# Mutating a helical minibinder against a YdhG-like protein

The starting design was a 67-residue helical minibinder that sat against a YdhG-like domain-containing protein from Alphaproteobacteria, mainly through its second and third helices. All structures and outcomes here are computed predictions, with no experiments behind them.

Target sequence: MSDKVDAYIAALDGWQADTARLLRQEIAAAGDLAEDFKWGHPIWSAGGAVCLFKSFKSHMTFAFWRGAQLTDLDPRLEPGGSFNMAAIKLTGPDQITSNEVGRLVAAAIALNREHGDPMKTARA

Starting binder sequence: MSEEEIEKIIEDFENGTDSASLMFPIIYDYLKDEYGKKKPELIEEMLEYYIKGDFKKVGQTIKKILQ

The two are predicted to dock like this:
């Protein structure tokens, strides 16, 4: 449990605060994840990097390190760069549900279980 | 990381591309490992711009680190 994640969410307003609380709750409920704070925003891991969210002035990014492999589950995931990361861009209230969060996080955990930590180049 | 991957990341940040932010964990860890002792102030500056969402400045700072 991270005091820095507490402070991050407490500094948010309106739909971003509501969304952040939902994301945190449903990520924690989806499996046995470690919650941390890195690069100025919350992150979660289970057998390696899983997901993060970051608040911007007018939107939030909910990103997965293995997000390019999850697009069949949620086509809102947009890949970034040449790596497997992809994110959902949230721009207002009520754009993501508890079921959607749980499904994505559980699938990401399963991918780490199968393939290892996405931030490492090799499993050997 | 290849020079080509780094150049693409810099370009994406300097253009303000929303997806550039997804690469920050990877490029930050790489640059901190390589330049964290040599150029600690620039590493911190890069992180501060990322936190603010000033992606153009993130890209510009990465270029300074690599000079």
């Amino acid at each position: 449990m991270s005091d820095k994640v507490d402070a991050y969410i407490a500094a948010l307003d309106g739909w971003q605060a509501d969304t952040a609380r939902l994301l945190r709750q449903e990520i924690a409920a989806a499996g046995d994840l470690a919650e941390d704070f890195k690069w100025g925003h919350p992150i979660w891991s289970a057998g390696g990097a899983v997901c993060l969210f970051k608040s911007f002035k007018s939107h939030m990014t909910f990103a997965f390190w293995r997000g390019a492999q999850l697009t069949d589950l949620d086509p809102r995931l947009e890949p970034g760069g040449s790596f497997n990361m992809a994110a959902i861009k949230l721009t207002g209230p009520d754009q993501i549900t508890s079921n959607e969060v749980g499904r994505l996080v559980a699938a990401a955990i399963a991918l780490n279980r199968e393939h290892g930590d996405p931030m490492k180049t090799a499993r050997a | 990381m290849s020079e080509e991957e780094i150049e693409k990341i810099i370009e994406d940040f300097e253009n303000g591309t929303d997806s550039a932010s997804l690469m920050f964990p990877i490029i930050y860890d790489y640059l901190k490992d390589e330049y964290g002792k040599k150029k600690p102030e620039l590493i911190e500056e890069m992180l501060e711009y990322y936190i603010k969402g000033d992606f153009k400045k993130v890209g510009q700072t990465i270029k300074k680190i690599l000079q």

The binder's F24, P25, Y28, L47 and Y50 gathered around target W39, while its M1, M23 and I26 leaned on target F83. Binder L22 rested against target G80, M85, A86 and A87, and binder D18 formed a salt bridge with target K89.

## L22R and F55I

This variant scored below the starting design. Binder L22 had occupied a largely nonpolar patch, and binder F55 had touched target F56, but the mutant could not be placed reliably. A charged arginine probably suited that patch poorly, though losing the aromatic ring may also have mattered.

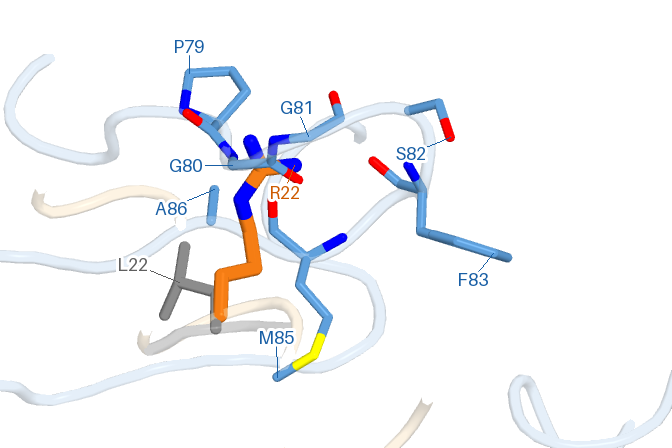
L22R laid onto the earlier pose near target G80, M85 and A86, with the old side chain gray, the new one orange and target residues blue. These views use one predicted model apiece and draw its polar contacts as dashes; the text counts only contacts that most of the models share.

## F24M and I51W

Predicted binding was essentially unchanged. Methionine kept position 24 against target W39, while the new tryptophan gave up isoleucine's contacts with target G40 and K54 to touch W39 too. The pose shifted, and binder D18 traded its salt bridge for a hydrogen bond to target H59. Gains and losses may have cancelled, and neither mutation was kept.

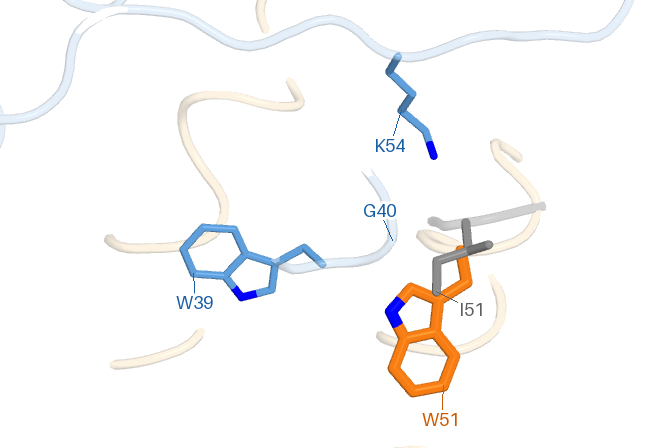
I51W beside target W39, G40 and K54.

## E5K and F55Y

This pair also scored about level with the start and was dropped. Unlike the glutamate, which only grazed the target, the lysine lay against target F83 and hydrogen-bonded to the backbone of A124. The tyrosine, however, only brushed target F56, and the salt bridge to target K89 disappeared.

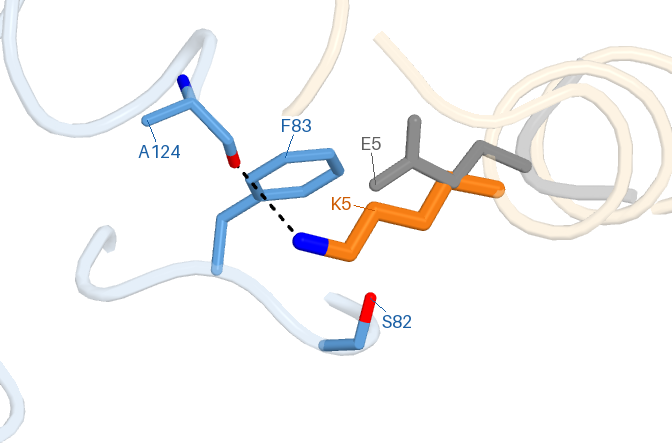
E5K with target S82, F83 and A124.

## I26M and Y50P

The modelled interface deteriorated, leaving no dependable pose. Binder I26 had touched target F83, and binder Y50 had met target W39, H41 and K54. Proline removes the tyrosine's ring and hydroxyl and can distort a helix, making it the likelier culprit, although it was not tested alone.

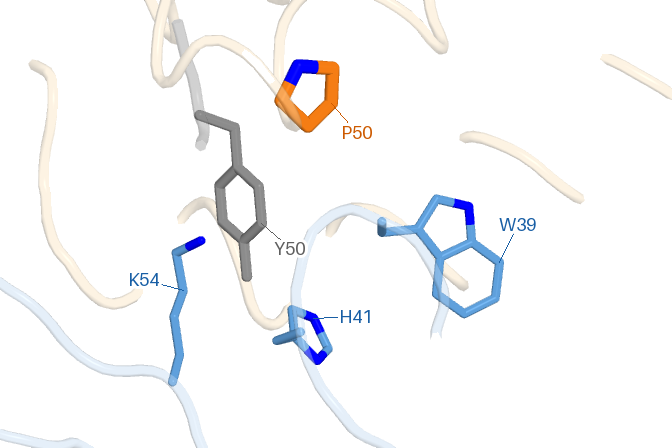
Y50P near target W39, H41 and K54.

## G53D

This single mutation scored far above the start and became the running best. The loop glycine had hardly reached target F56, whereas aspartate formed a salt bridge with target K54. Elsewhere, binder D29 gained contact with target M119, and binder Y50 let go of target H41. Giving the lysine a polar partner plausibly outweighed that loss.

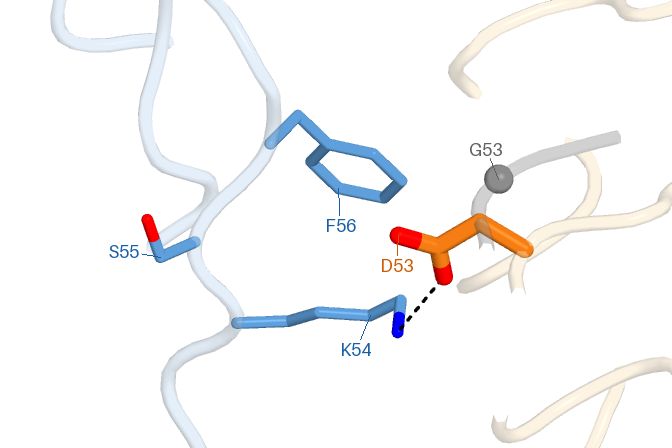
G53D next to target K54, S55 and F56.

## E5W and F24R

Predicted binding was sharply reduced, and no trustworthy pose emerged. In the running best, binder E5 had hydrogen-bonded to target S82 and touched F83, while binder F24 lay against target W39. A charge in that hydrophobic cluster may have been costly, as may tryptophan's bulk at position 5.

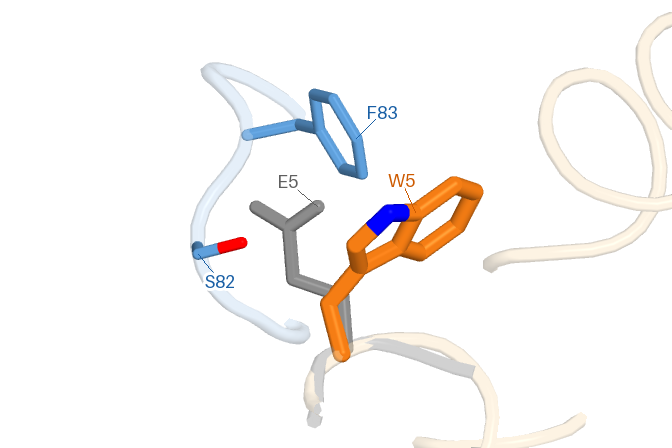
E5W laid onto the earlier pose beside target S82 and F83.

## D18E and D29T

The modelled interface improved, and both mutations were carried forward. Binder position 18 exchanged its salt bridge to target K89 for packing and a hydrogen bond with target H59, perhaps through glutamate's longer reach. Threonine kept the contact with target M119, and binder Y50 regained target H41. Either mutation could have supplied the gain.

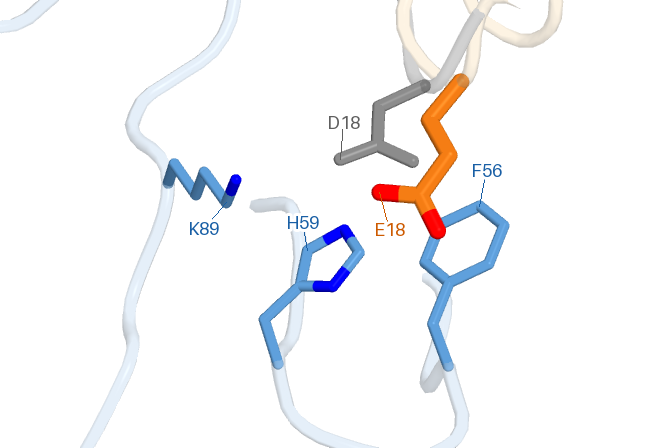
D18E among target F56, H59 and K89.

## L22M and P25W

This variant scored far below the running best and had no reliable placement. Binder P25 had nestled against target W39 and W65, where another tryptophan probably lacked room. Replacing the leucine that lay against target M85, A86 and A87 could have added to the damage.

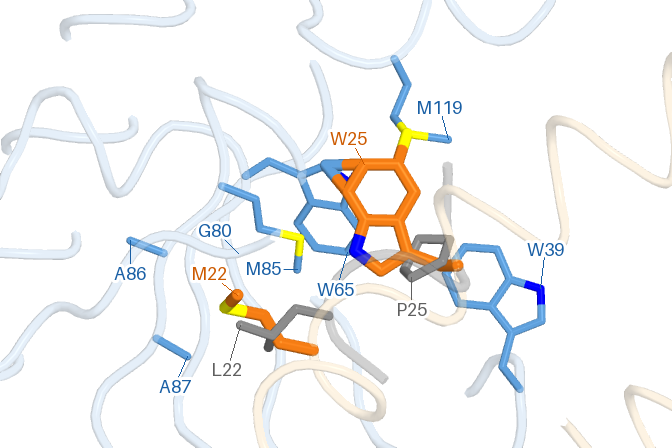
L22M and P25W with target W39, W65, M85 and neighbouring residues.

## L47A and D53N

Predicted binding held roughly steady, so the running best stayed. Alanine lost the leucine's contact with target W39, suggesting that it was dispensable. Asparagine still touched target F56 and replaced the salt bridge to target K54 with a hydrogen bond, so a neutral polar partner seemed sufficient there.

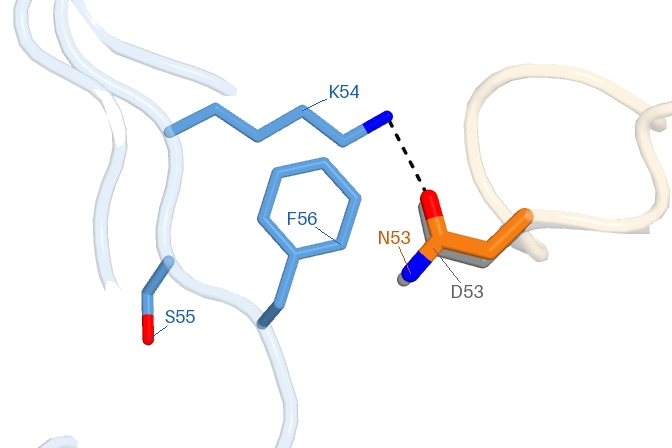
D53N beside target K54, S55 and F56.

## M23D and T29E

Together these improved predicted binding and gave a new running best. Aspartate kept methionine's contact with target F83 and added a hydrogen bond to the backbone of target S82. Where threonine had touched only target M119, glutamate also formed a salt bridge with target K38 and a hydrogen bond with target W39. Both found polar partners, so the credit could not be divided.

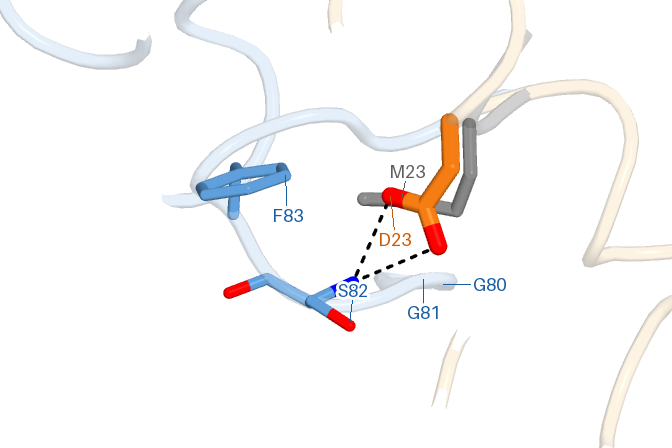
M23D along target G80, G81, S82 and F83.

## P25I

This mutation was expected to hurt binding. Isoleucine still touched target W39 and W65 but lost proline's contact with target M119, and binder E29 lost its salt bridge to target K38. The branched side chain probably disturbed a close fit that the compact proline allowed.

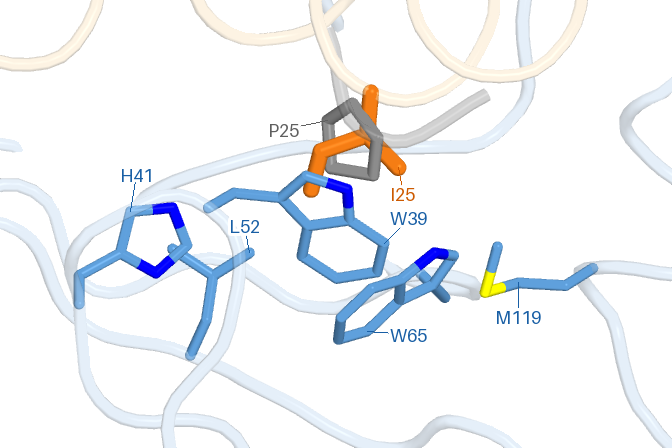
P25I facing target W39, W65 and M119.

## E29F and L47Y

The modelled interface deteriorated badly, with no credible pose to inspect. Phenylalanine could not reproduce glutamate's polar bonds to target K38 and W39. Tyrosine might also have crowded the spot where binder L47 had met W39.

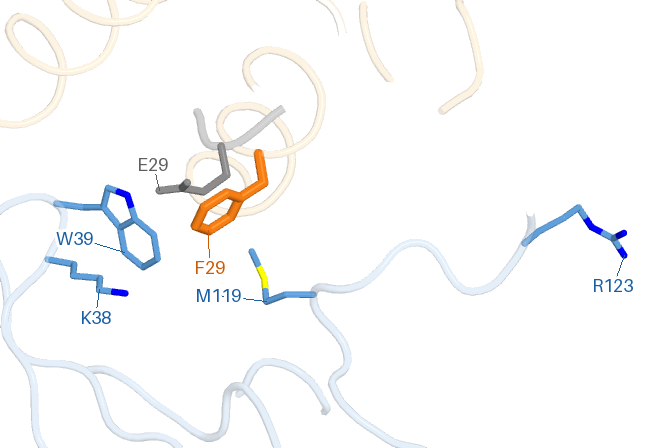
E29F near target K38, W39, M119 and R123.

## I9L and P25E

Predicted binding was greatly reduced. Leucine lost the contact that binder I9 had made with target F83. Glutamate stayed against target W39 and W65 and even hydrogen-bonded to H41, but it lost target M119, and binder L22 lost some packing. The new bond may not have repaid the cost of burying a charge among aromatic rings.

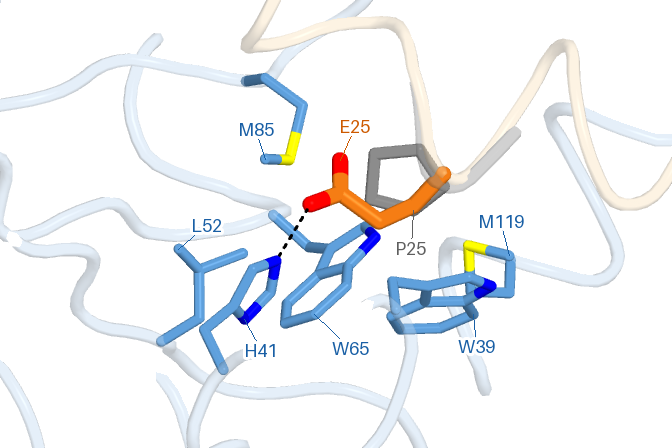
P25E among target W39, H41, W65 and M119.

## E18D and E29N

These conservative-looking mutations scored far below the running best. Binder E18 by now reached both target H59 and K89, and aspartate kept only the K89 salt bridge. Asparagine at 29 lost the bonds to target K38 and W39 and scarcely met the surface. Shorter reach at both sites, plus the lost charge at 29, offered a likely explanation.

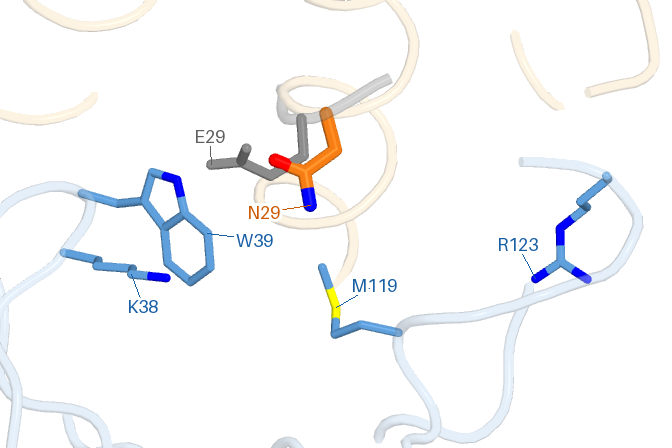
E29N with target K38, W39, M119 and R123.

## E5M and I26F

The modelled interface improved, and this variant became the running best. Phenylalanine kept isoleucine's contacts with target F83 and M119 and exchanged A122 for W65 and M85, apparently filling a hydrophobic hollow more fully. Methionine touched target S82 as well as F83 and may have contributed too. The gain came despite some lost packing, including that of binder Y50 on target W39.

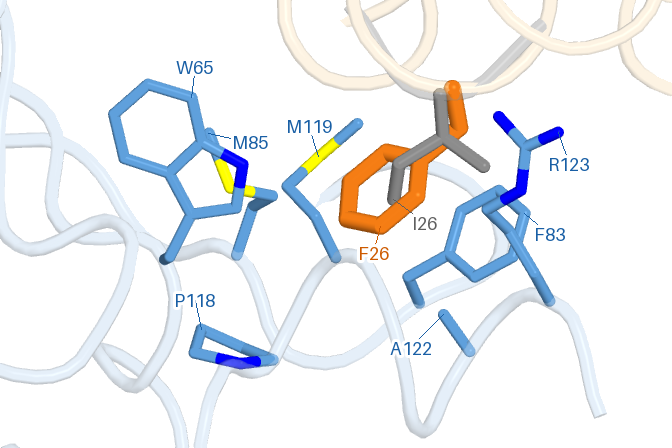
I26F amid target W65, F83, M85 and M119.

## D33E and K38S

These mutations left predicted binding about the same and were not kept. Neither binder D33 nor binder K38 (distinct from target K38) had a persistent target contact in the running best, and nor did their replacements.

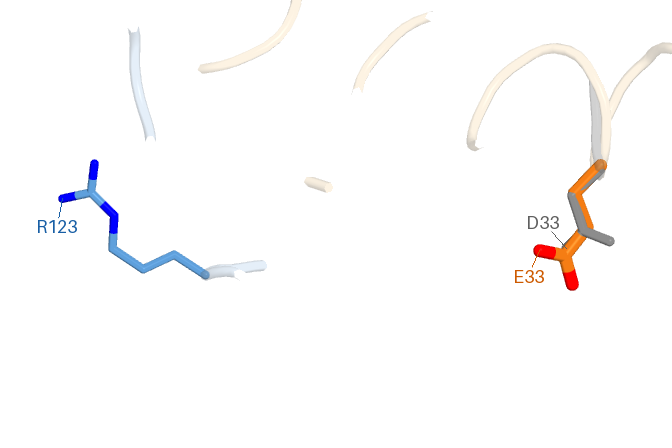
D33E shown with target R123.

## P25G and E29W

This pair was expected to hurt binding severely. Glycine lost proline's contact with target W65 and only skimmed W39 and M119, while tryptophan gave up glutamate's bonds to target K38 and W39. Lost packing, lost polar bonds and a more flexible helix could all have played a part.

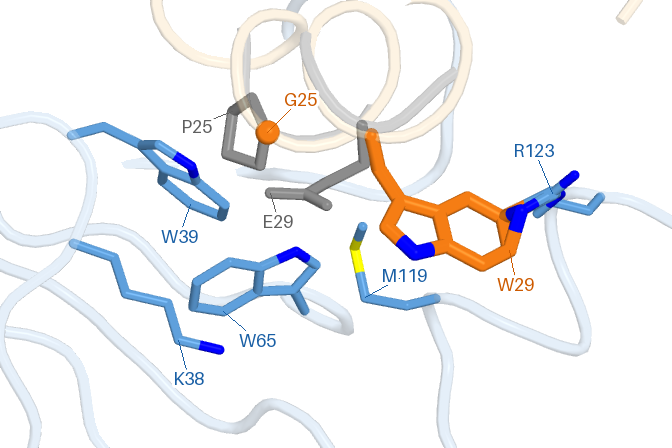
E29W and P25G near target K38, W39, W65 and M119.

## The final design

The best design overall was the E5M and I26F variant, which scored far above the start and had a confidently predicted interface. Relative to the start, it carried E5M, D18E, M23D, I26F, D29E and G53D.

Final binder sequence: MSEEMIEKIIEDFENGTESASLDFPFIYEYLKDEYGKKKPELIEEMLEYYIKDDFKKVGQTIKKILQ

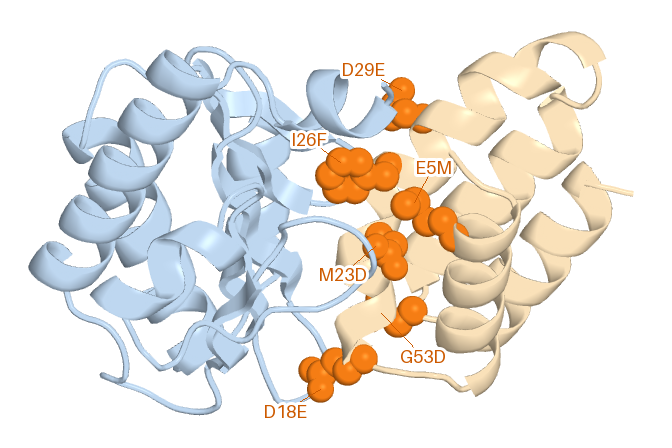
The final complex, with the target pale blue, the binder pale orange and side chains that differ from the start as orange spheres.

## What this target wants from a binder

The predictions favored a hydrophobic center on binder helix 2: compact P25 against target W39 and W65, aromatic F26 among target W65, F83, M85 and M119, and L22 beside target M85 and A87. Binder F24 and Y28 added packing on target W39, and methionine appeared tolerable at 24.

Around that center, they favored polar side chains long enough to reach their partners: binder E29 for target K38 and W39, binder E18 for target H59 and K89, and binder D23 for the backbone of target S82. The clearest single gain came from aspartate at binder position 53, facing target K54, where asparagine also seemed acceptable.

The predictions disfavored every replacement tried for binder P25, although only isoleucine was tested alone. On the weaker evidence of paired mutations, they also argued against arginine at binder position 22 or 24, proline at 50, and an aromatic residue or asparagine at 29.